# Nanobody variants against a STAS/SEC14 domain-containing protein

The target was a STAS/SEC14 domain-containing protein from Pseudomonadota.

Target sequence: MPAEILYRKDPEGLVFIYTGDVIGADIIGVNDKIADQKDCTYQISDFSRANSIKITPKELHRIAIQDCSIPEQYKLEKMAIIGNKAKYARLVDLYYTFAEIWVGKQRQYETRTFDTIEEANEWIGLK

Starting nanobody, numbered sequentially along the chain: QVQLQESGGGLVQAGGSLRLSCAASGNIDDILYMGWYRQAPGKEREFVAAIFWDDFILYADSVKGRFTISRDNAKNTVYLQMNSLKPEDTAVYYCASSSPKYWGQGTQVTVSS

This is the structural model for those sequences.
């Protein structure tokens, strides 16, 4: 299912809320829609309410390319991924392998995974 | 747990070919991909090629067109066919799996000019 997209201010950021059965195309489509959000300092991708997450290797490669292609002049500093870390550990590890090793472009922002929105907000510095 | 065993390394003249093999055993259902990395003396380990469970294949740019990765699911074995070898391909080649969590011991490939 397509994600719900929330824009926030003070500081500017994006929150993507995934529900139902999530496929890689849903994530790719979100990344396409937000290409012009150059002033946001954080992104939160919240999968904690998804029933399932099924992403093919080709889709993960595409997502990693999108993430590594975010322009240097954008203000993005932190990207949080929220979901069941134990359940999706292998998928998350594969994503980091694509982004850091196989695509391998240095990103101007840091990416971390969390089990809860509260942990992610604390890391980002939100209340 | 997954065990990975490489074979097929050796000495070859520039322009020659070698085929590496990597056999997987143990909890093979844990494997999302099998692939190859290499490390030359004094350099960091670098990605070479990977094949995924759905036959998606990825190559490093430096080997694209010269190397071919394939697998035999009946043997749980992945192959790296290396053609048009260059002295720059000289390295220890490691088989790897998962993120990568599992590594083989490595096999030496030496390409003489």
């Amino acid at each position: 299912m397509p994600a719900e997209i929330l824009y926030r201010k003070d500081p500017e950021g994006l929150v993507f809320i995934y529900t139902g059965d999530v496929i890689g195309a849903d994530i790719i489509g979100v990344n396409d829609k937000i290409a012009d959000q150059k002033d946001c300092t954080y992104q939160i991708s919240d999968f904690s309410r998804a029933n399932s997450i099924k992403i093919t290797p080709k889709e993960l490669h595409r997502i990693a390319i999108q993430d590594c292609s975010i322009p240097e002049q954008y203000k993005l500093e932190k990207m949080a991924i929220i979901g069941n870390k134990a359940k999706y550990a292998r998928l998350v590890d594969l994503y980091y392998t694509f982004a850091e090793i196989w695509v391998g472009k240095q990103r101007q922002y840091e990416t971390r995974t969390f089990d809860t929105i509260e942990e992610a907000n604390e890391w980002i510095g939100l209340k | 747990q997954v065990q990975l065993q490489e074979s097929g390394g050796g000495l070859v003249q520039a322009g020659g070919s070698l085929r590496l093999s990597c056999a997987a055993s143990g909890n093979i259902d844990d494997i999302l991909y099998m692939g190859w990395y290499r490390q030359a003396p004094g350099k960091e380990r670098e990605f070479v090629a990977a094949i995924f469970w759905d036959d998606f294949i990825l190559y490093a740019d430096s080997v694209k067109g010269r190397f071919t990765i394939s697998r035999d699911n009946a043997k749980n074995t992945v192959y790296l066919q290396m053609n048009s070898l260059k002295p720059e391909d000289t390295a220890v080649y490691y088989c790897a799996s998962s993120s990568p969590k599992y590594w083989g011991q490595g096999t030496q490939v030496t390409v003489s000019s």

Binding was never measured; all structures and outcomes here are computed predictions.

## 1. D29->S and W53->Y

Substituting D29->S and W53->Y appeared to compromise predicted binding. Position 29 in CDR1 only grazed target R90 with either side chain. In CDR2, the smaller tyrosine kept tryptophan's contact with target P57 but no longer reached L94. Binder Y33, F47 and F52 also came away from target W102, while Y33 picked up T97 and F47 picked up I101. That rearrangement may have been costly, but neither substitution could be singled out.

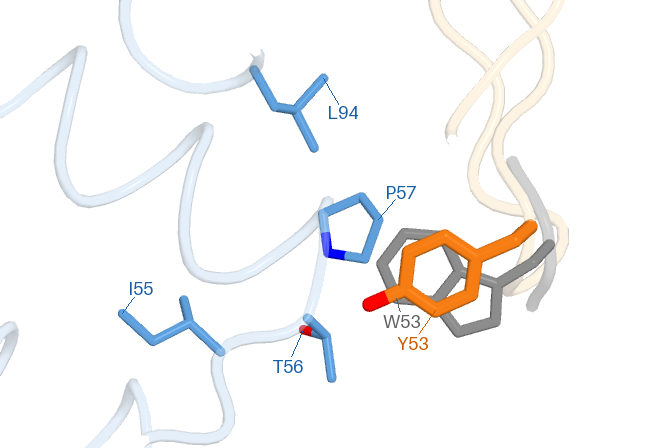
W53->Y beside target I55, T56, P57 and L94, with the old side chain gray, the new one orange and target residues blue. Here and below, any dashes link polar atoms that lie close in one sampled model; only those that persist from model to model count as bonds in the text.

## 2. F56->L

The F56->L substitution in CDR2 was predicted to destabilize binding. Leucine touched target P57, K58, H61 and F98 just as phenylalanine had, and binder D54 even gained packing and a backbone hydrogen bond with target K58. The contacts therefore did not explain the loss, though a flat ring may fit this surface better than a branched chain.

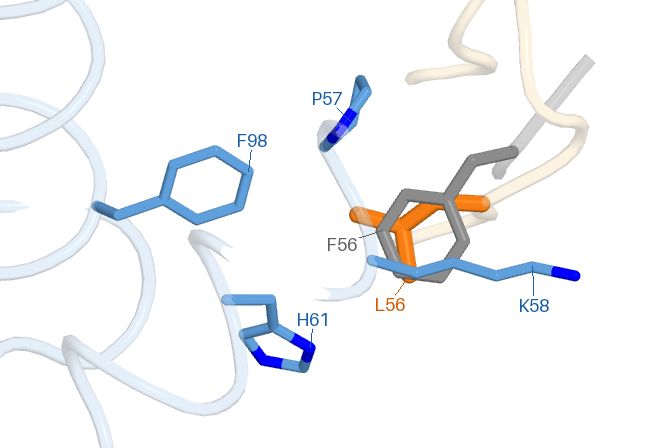
F56->L with target P57, K58, H61 and F98.

## 3. L32->V

With L32->V in CDR1, the binder underperformed the parent in the prediction. Valine still lay against target R90, and binder L58 gained a contact with target H61, but the backbone hydrogen bond from binder D30 to R90 disappeared. Branching close to the main chain may have nudged the loop out of position.

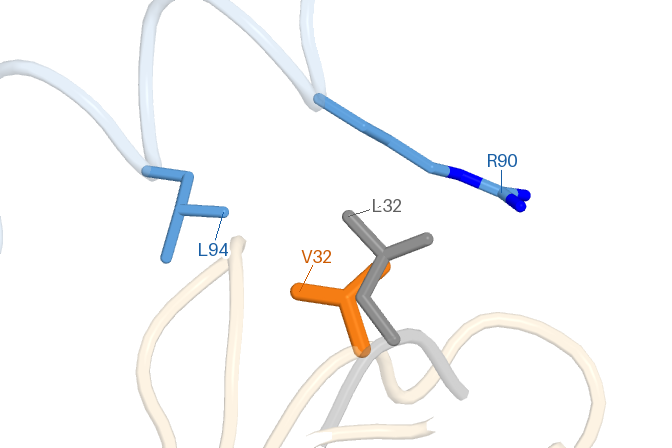
L32->V with target R90 and L94.

## 4. L32->I and F52->Q

Predicted binding fell sharply with L32->I and F52->Q, and the variant could not be placed reliably on the target. In the parent, L32 rested on target R90, and F52 in CDR2 covered target P57, L94, F98 and W102. A polar amide seemed a poor match for that hydrophobic patch, although the isoleucine may have contributed.

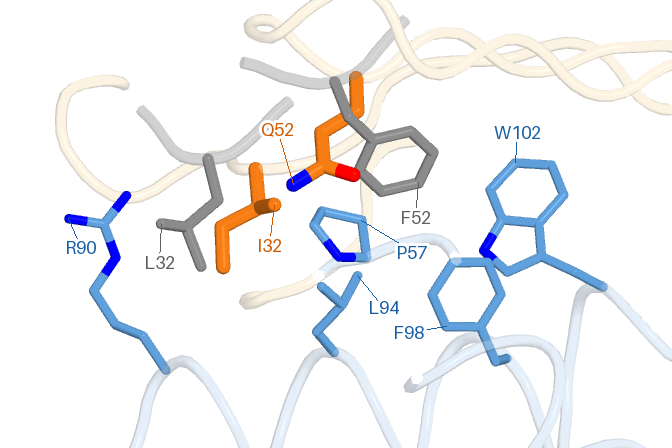
F52->Q and L32->I with target P57, R90, L94, F98 and W102.

## 5. D54->A and L58->M

The D54->A and L58->M variant was expected to be far less able to bind. These CDR2 substitutions removed an aspartate lying against target P57 and a leucine seated on target F98 and W102. No dependable complex emerged, so the new contacts and each substitution's share of the loss were unknown.

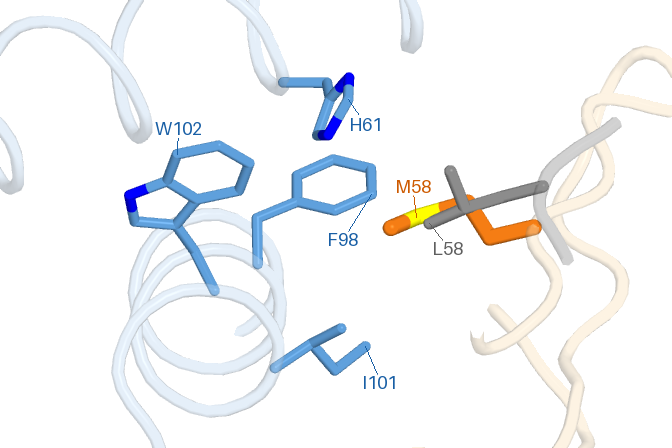
L58->M with target H61, F98, I101 and W102.

## 6. I31->V and L32->I

Together, I31->V and L32->I appeared to reduce predicted binding. Position 31 had no persistent contact with the target before or after, whereas isoleucine at 32 traded leucine's contact with target R90 for one with L94. Leaving the arginine may have mattered, but an indirect effect of V31 on CDR1 remained possible.

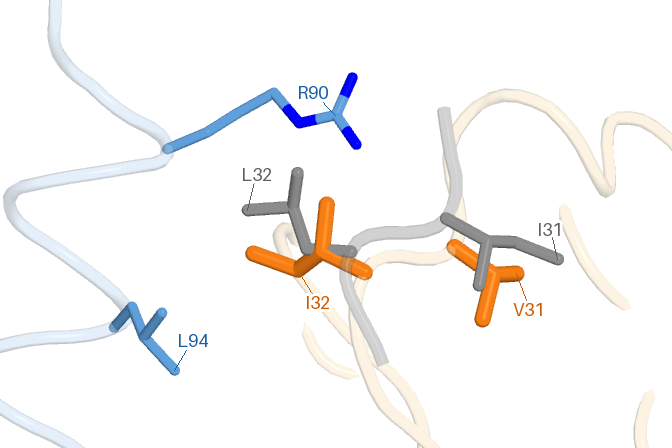
L32->I and I31->V with target R90 and L94.

## 7. F56->Y

The prediction for F56->Y was stabilizing, and this variant became the parent. The ring stayed against target P57, K58 and H61, and its new hydroxyl allowed a hydrogen bond to H61, while the contact with F98 lapsed. Tyrosine probably suited this partly polar site because it offered both a flat packing face and a partner for the imidazole.

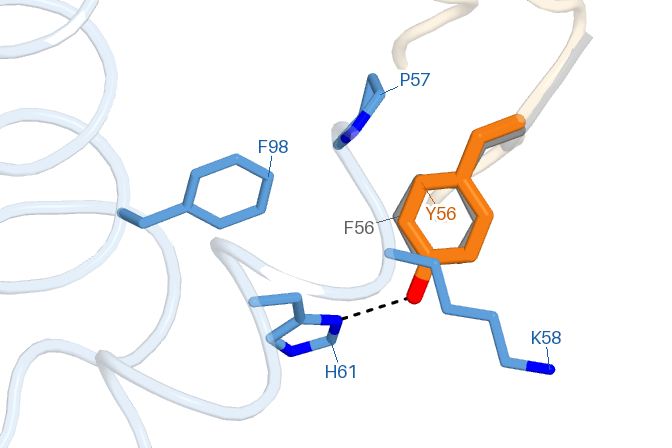
F56->Y with target P57, K58, H61 and F98.

## 8. L32->V and F52->L

Carrying L32->V and F52->L, the binder fell far short of the parent in the prediction and had no well-defined position on the target. The parent's L32 had touched target R90, and its F52 ring had covered P57, L94, F98 and W102. Valine at 32 had already been unfavorable alone; leucine at 52 may have compounded that, despite being hydrophobic.

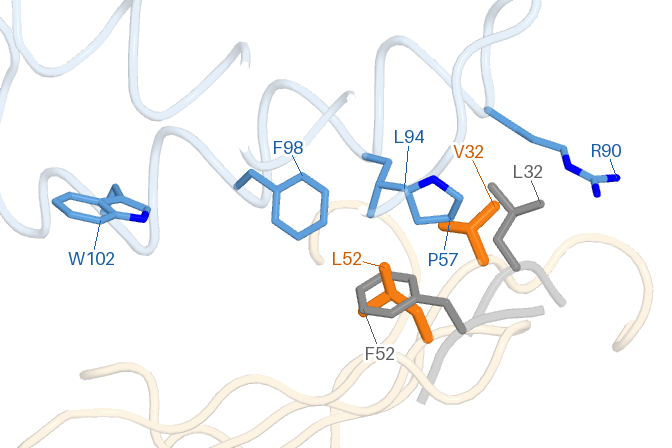
F52->L and L32->V with target P57, R90, L94, F98 and W102.

## 9. Y33->E and S99->A

With Y33->E and S99->A, computed binding improved, and both were carried forward. In CDR1, glutamate kept tyrosine's contact with target W102 but gave up L94, which binder F52 also left. In CDR3, serine had only brushed target D93, L94 and T97, whereas alanine settled against D93 and L94 and made a backbone hydrogen bond to T97. Closer seating of CDR3 on this helix was a plausible explanation, although the substitutions were not separated.

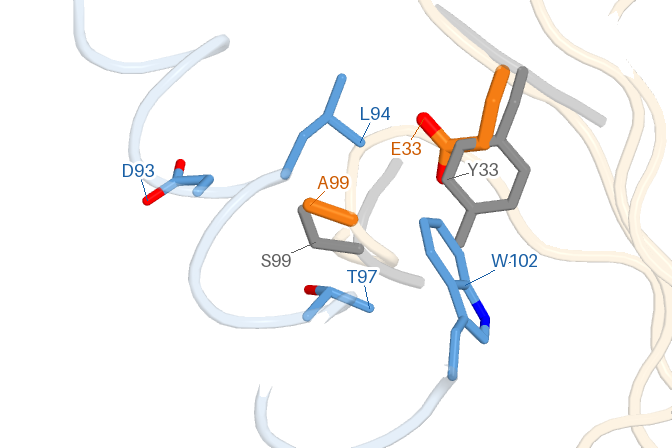
S99->A and Y33->E with target D93, L94, T97 and W102.

## 10. D30->S and L58->R

The D30->S and L58->R variant was predicted to bind much less well, and yielded no trustworthy complex. In the parent, D30 made a backbone hydrogen bond to target R90, and L58 nestled against target H61, F98 and W102. Removing an acid near R90 could have hurt, as could forcing a long, charged side chain among those rings.

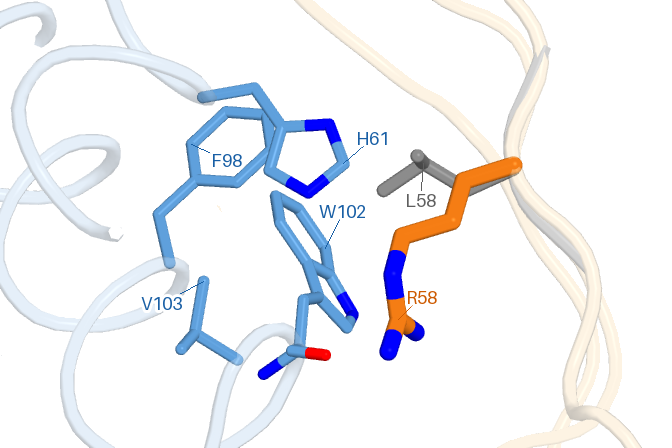
L58->R, with the variant laid onto the parent's pose, beside target H61, F98, W102 and V103.

## 11. D54->S

On its own, D54->S appeared to weaken modelled binding. Aspartate had packed against target P57, which the shorter serine scarcely reached. The loss of that packing offered a simple explanation, though the carboxylate may also have helped shape the CDR2 turn.

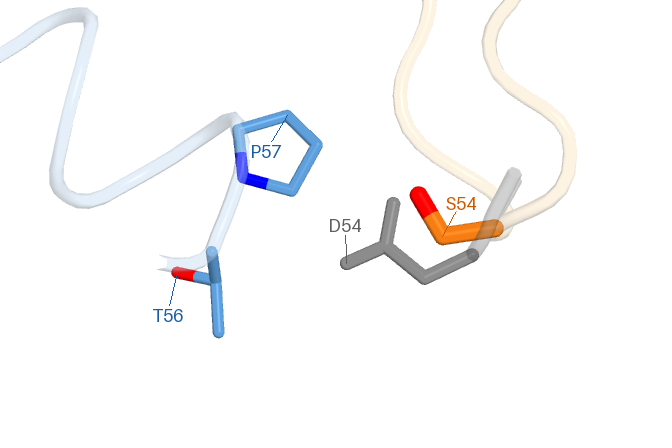
D54->S with target T56 and P57.

## 12. L32->M and F52->V

The combination of L32->M and F52->V was predicted to be about neutral, so the parent was retained. Methionine kept target R90 but lost L94, as did binder A99. Valine at 52 held target P57 and W102 and exchanged F98 for L94. Its neighbors seemed to compensate for the missing ring: binder Y37 reached target I101, A50 reached W102, and Y56 reached F98. An aromatic residue at 52 was thus dispensable in this setting.

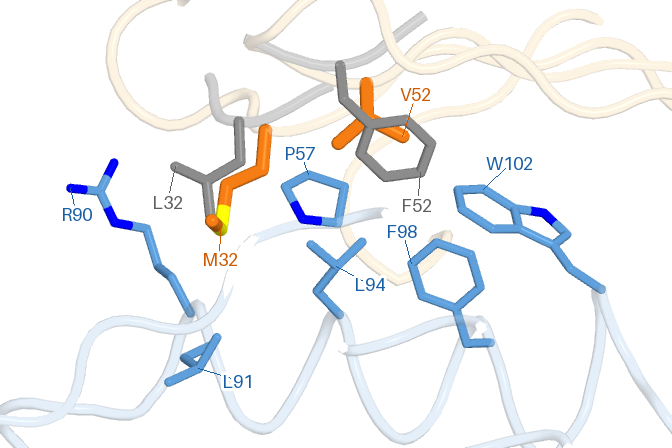
F52->V and L32->M with target P57, R90, L91, L94, F98 and W102.

## 13. E33->V

With E33->V in place, the binder was predicted to trail the parent. Both side chains lay against target W102, so the contacts gave no clear reason. Glutamate's reach or charge may have been useful; simply putting a hydrophobic residue beside the indole did not help.

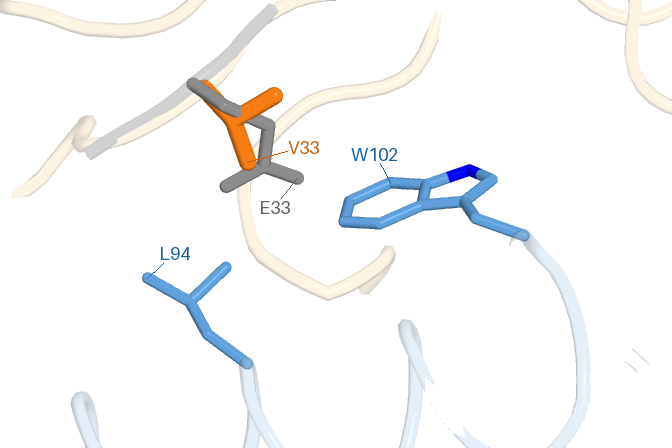
E33->V with target L94 and W102.

## 14. L32->Y and D54->A

Computed binding declined with L32->Y and D54->A. Tyrosine preserved leucine's contacts with target R90 and L94 and added packing and a hydrogen bond with D93. Alanine at 54, however, lost steady contact with target P57. Since serine there had also been unfavorable, shortening D54 was the likelier cause, leaving the value of Y32 unresolved.

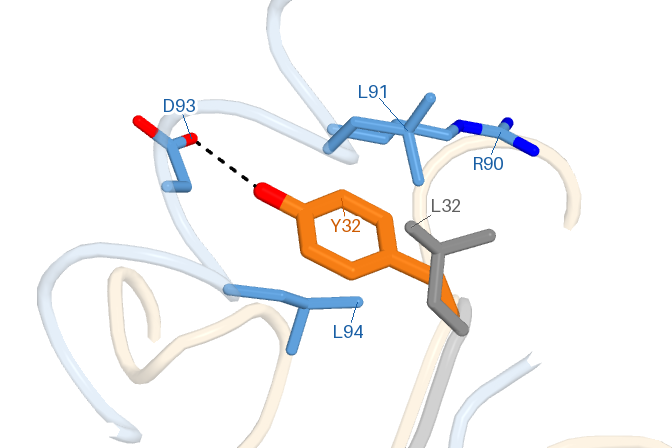
L32->Y with target R90, L91, D93 and L94.

## 15. L32->Q and A50->E

The L32->Q and A50->E variant was expected to be a much poorer binder. Glutamine left target L94 and only skimmed R90. At 50 in CDR2, glutamate pressed against target W102, which alanine had hardly touched. Binder E33 shifted from W102 to L94, and A99 lost its backbone hydrogen bond to target T97. Crowding a second carboxylate near E33 may have disturbed the interface, alongside the looser packing at 32.

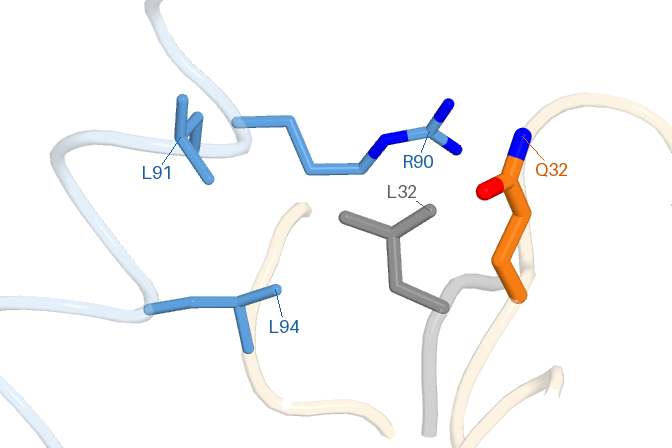
L32->Q with target R90, L91 and L94.

## 16. L32->F and F52->Y

Introducing L32->F and F52->Y appeared to compromise predicted binding severely. Phenylalanine at 32 kept target R90 and L94, while tyrosine at 52 kept P57 and F98 but swapped W102 for L94. Binder E33 also left W102, and framework Y37 lost its hydrogen bond to that residue. Binder A99 lost target L94, though F47 gained I101. The added bulk may have pried the binder away from the tryptophan.

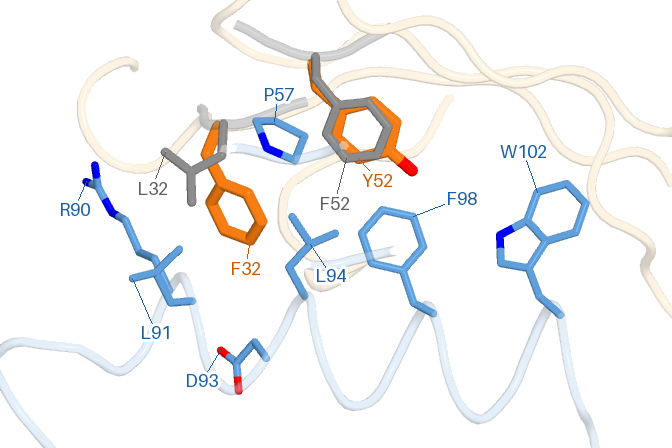
F52->Y and L32->F with target P57, R90, L91, D93, L94, F98 and W102.

## 17. W53->F and Y56->F

Pairing W53->F with Y56->F was destabilizing in the prediction. F53 retained target P57 but lacked tryptophan's reach to L94. F56 regained target F98 while giving up the hydrogen bond to H61. Because this reversed the favorable substitution of variant 7, the missing hydroxyl probably explained at least part of the decline.

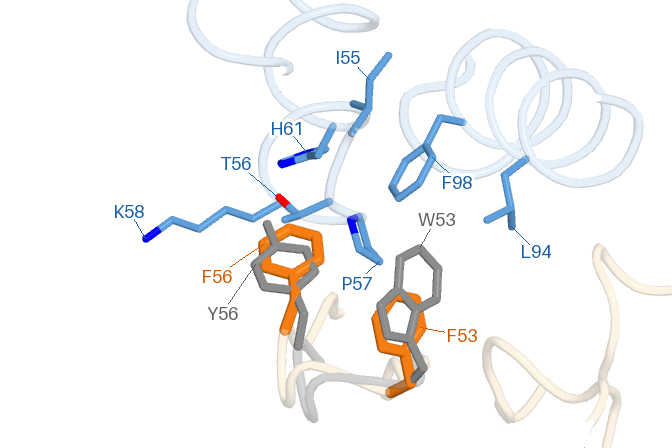
Y56->F and W53->F with target I55, T56, P57, K58, H61, L94 and F98.

## 18. L58->M

With L58->M alone, the binder was predicted to do worse than the parent. Methionine touched target H61, F98 and W102, as leucine had, so no lost contact accounted for the result. Leucine's compact shape may have fitted these rings better than a flexible, unbranched chain.

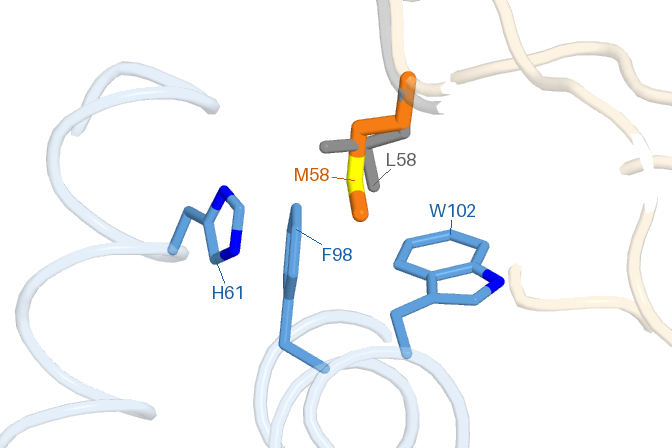
L58->M with target H61, F98 and W102.

## 19. L32->D and W53->Y

Computed binding improved with L32->D and W53->Y, and both were kept. Aspartate remained against target L94 and turned leucine's simple packing on R90 into a salt bridge. Tyrosine at 53 kept target P57 and lost L94, as it had in the unfavorable first variant. That pointed to the new charge pair as the likely source of the gain, although D32 was never tried alone.

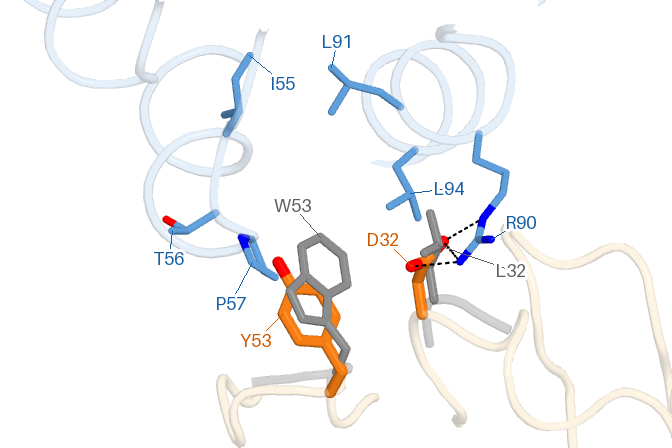
W53->Y and L32->D with target I55, T56, P57, R90, L91 and L94.

## The final design and what the target favored

Variant 19 was the best design, carrying L32->D, Y33->E, W53->Y, F56->Y and S99->A. It ranked far above the starting nanobody in the predictions, with a confidently modelled interface.

Final sequence: QVQLQESGGGLVQAGGSLRLSCAASGNIDDIDEMGWYRQAPGKEREFVAAIFYDDYILYADSVKGRFTISRDNAKNTVYLQMNSLKPEDTAVYYCASSAPKYWGQGTQVTVSS

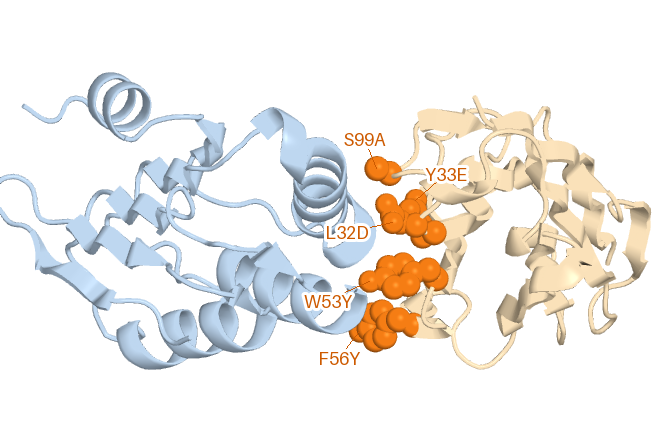
The whole final complex, with the target pale blue, the binder pale orange and side chains that differ from the start as orange spheres.

The predictions favored a hydrophobic center with well-placed polar partners around it. Binder F52 and L58 covered target F98 and W102, while E33 and framework F47 also lay against W102 and Y37 hydrogen-bonded to it. Leucine was preferred at 58 and glutamate over valine at 33. Position 52 accepted phenylalanine, or valine alongside M32.

Around target P57, the predictions favored an aromatic residue at binder 53, aspartate at 54, and tyrosine at 56 to hydrogen-bond with target H61. Target R90 appeared to suit acidic partners, forming salt bridges with both D30 and D32 in the final design. A small alanine at binder 99 accompanied close packing on target D93 and a backbone hydrogen bond to T97.

The predictions argued against shortening D54, removing the hydroxyl or ring at 56, and placing valine at 32 or methionine at 58. The largest predicted losses all came from paired substitutions that altered 50, 52 or 58, so added charge, polarity or bulk near target W102 looked especially risky, and even leucine at 52 was suspect.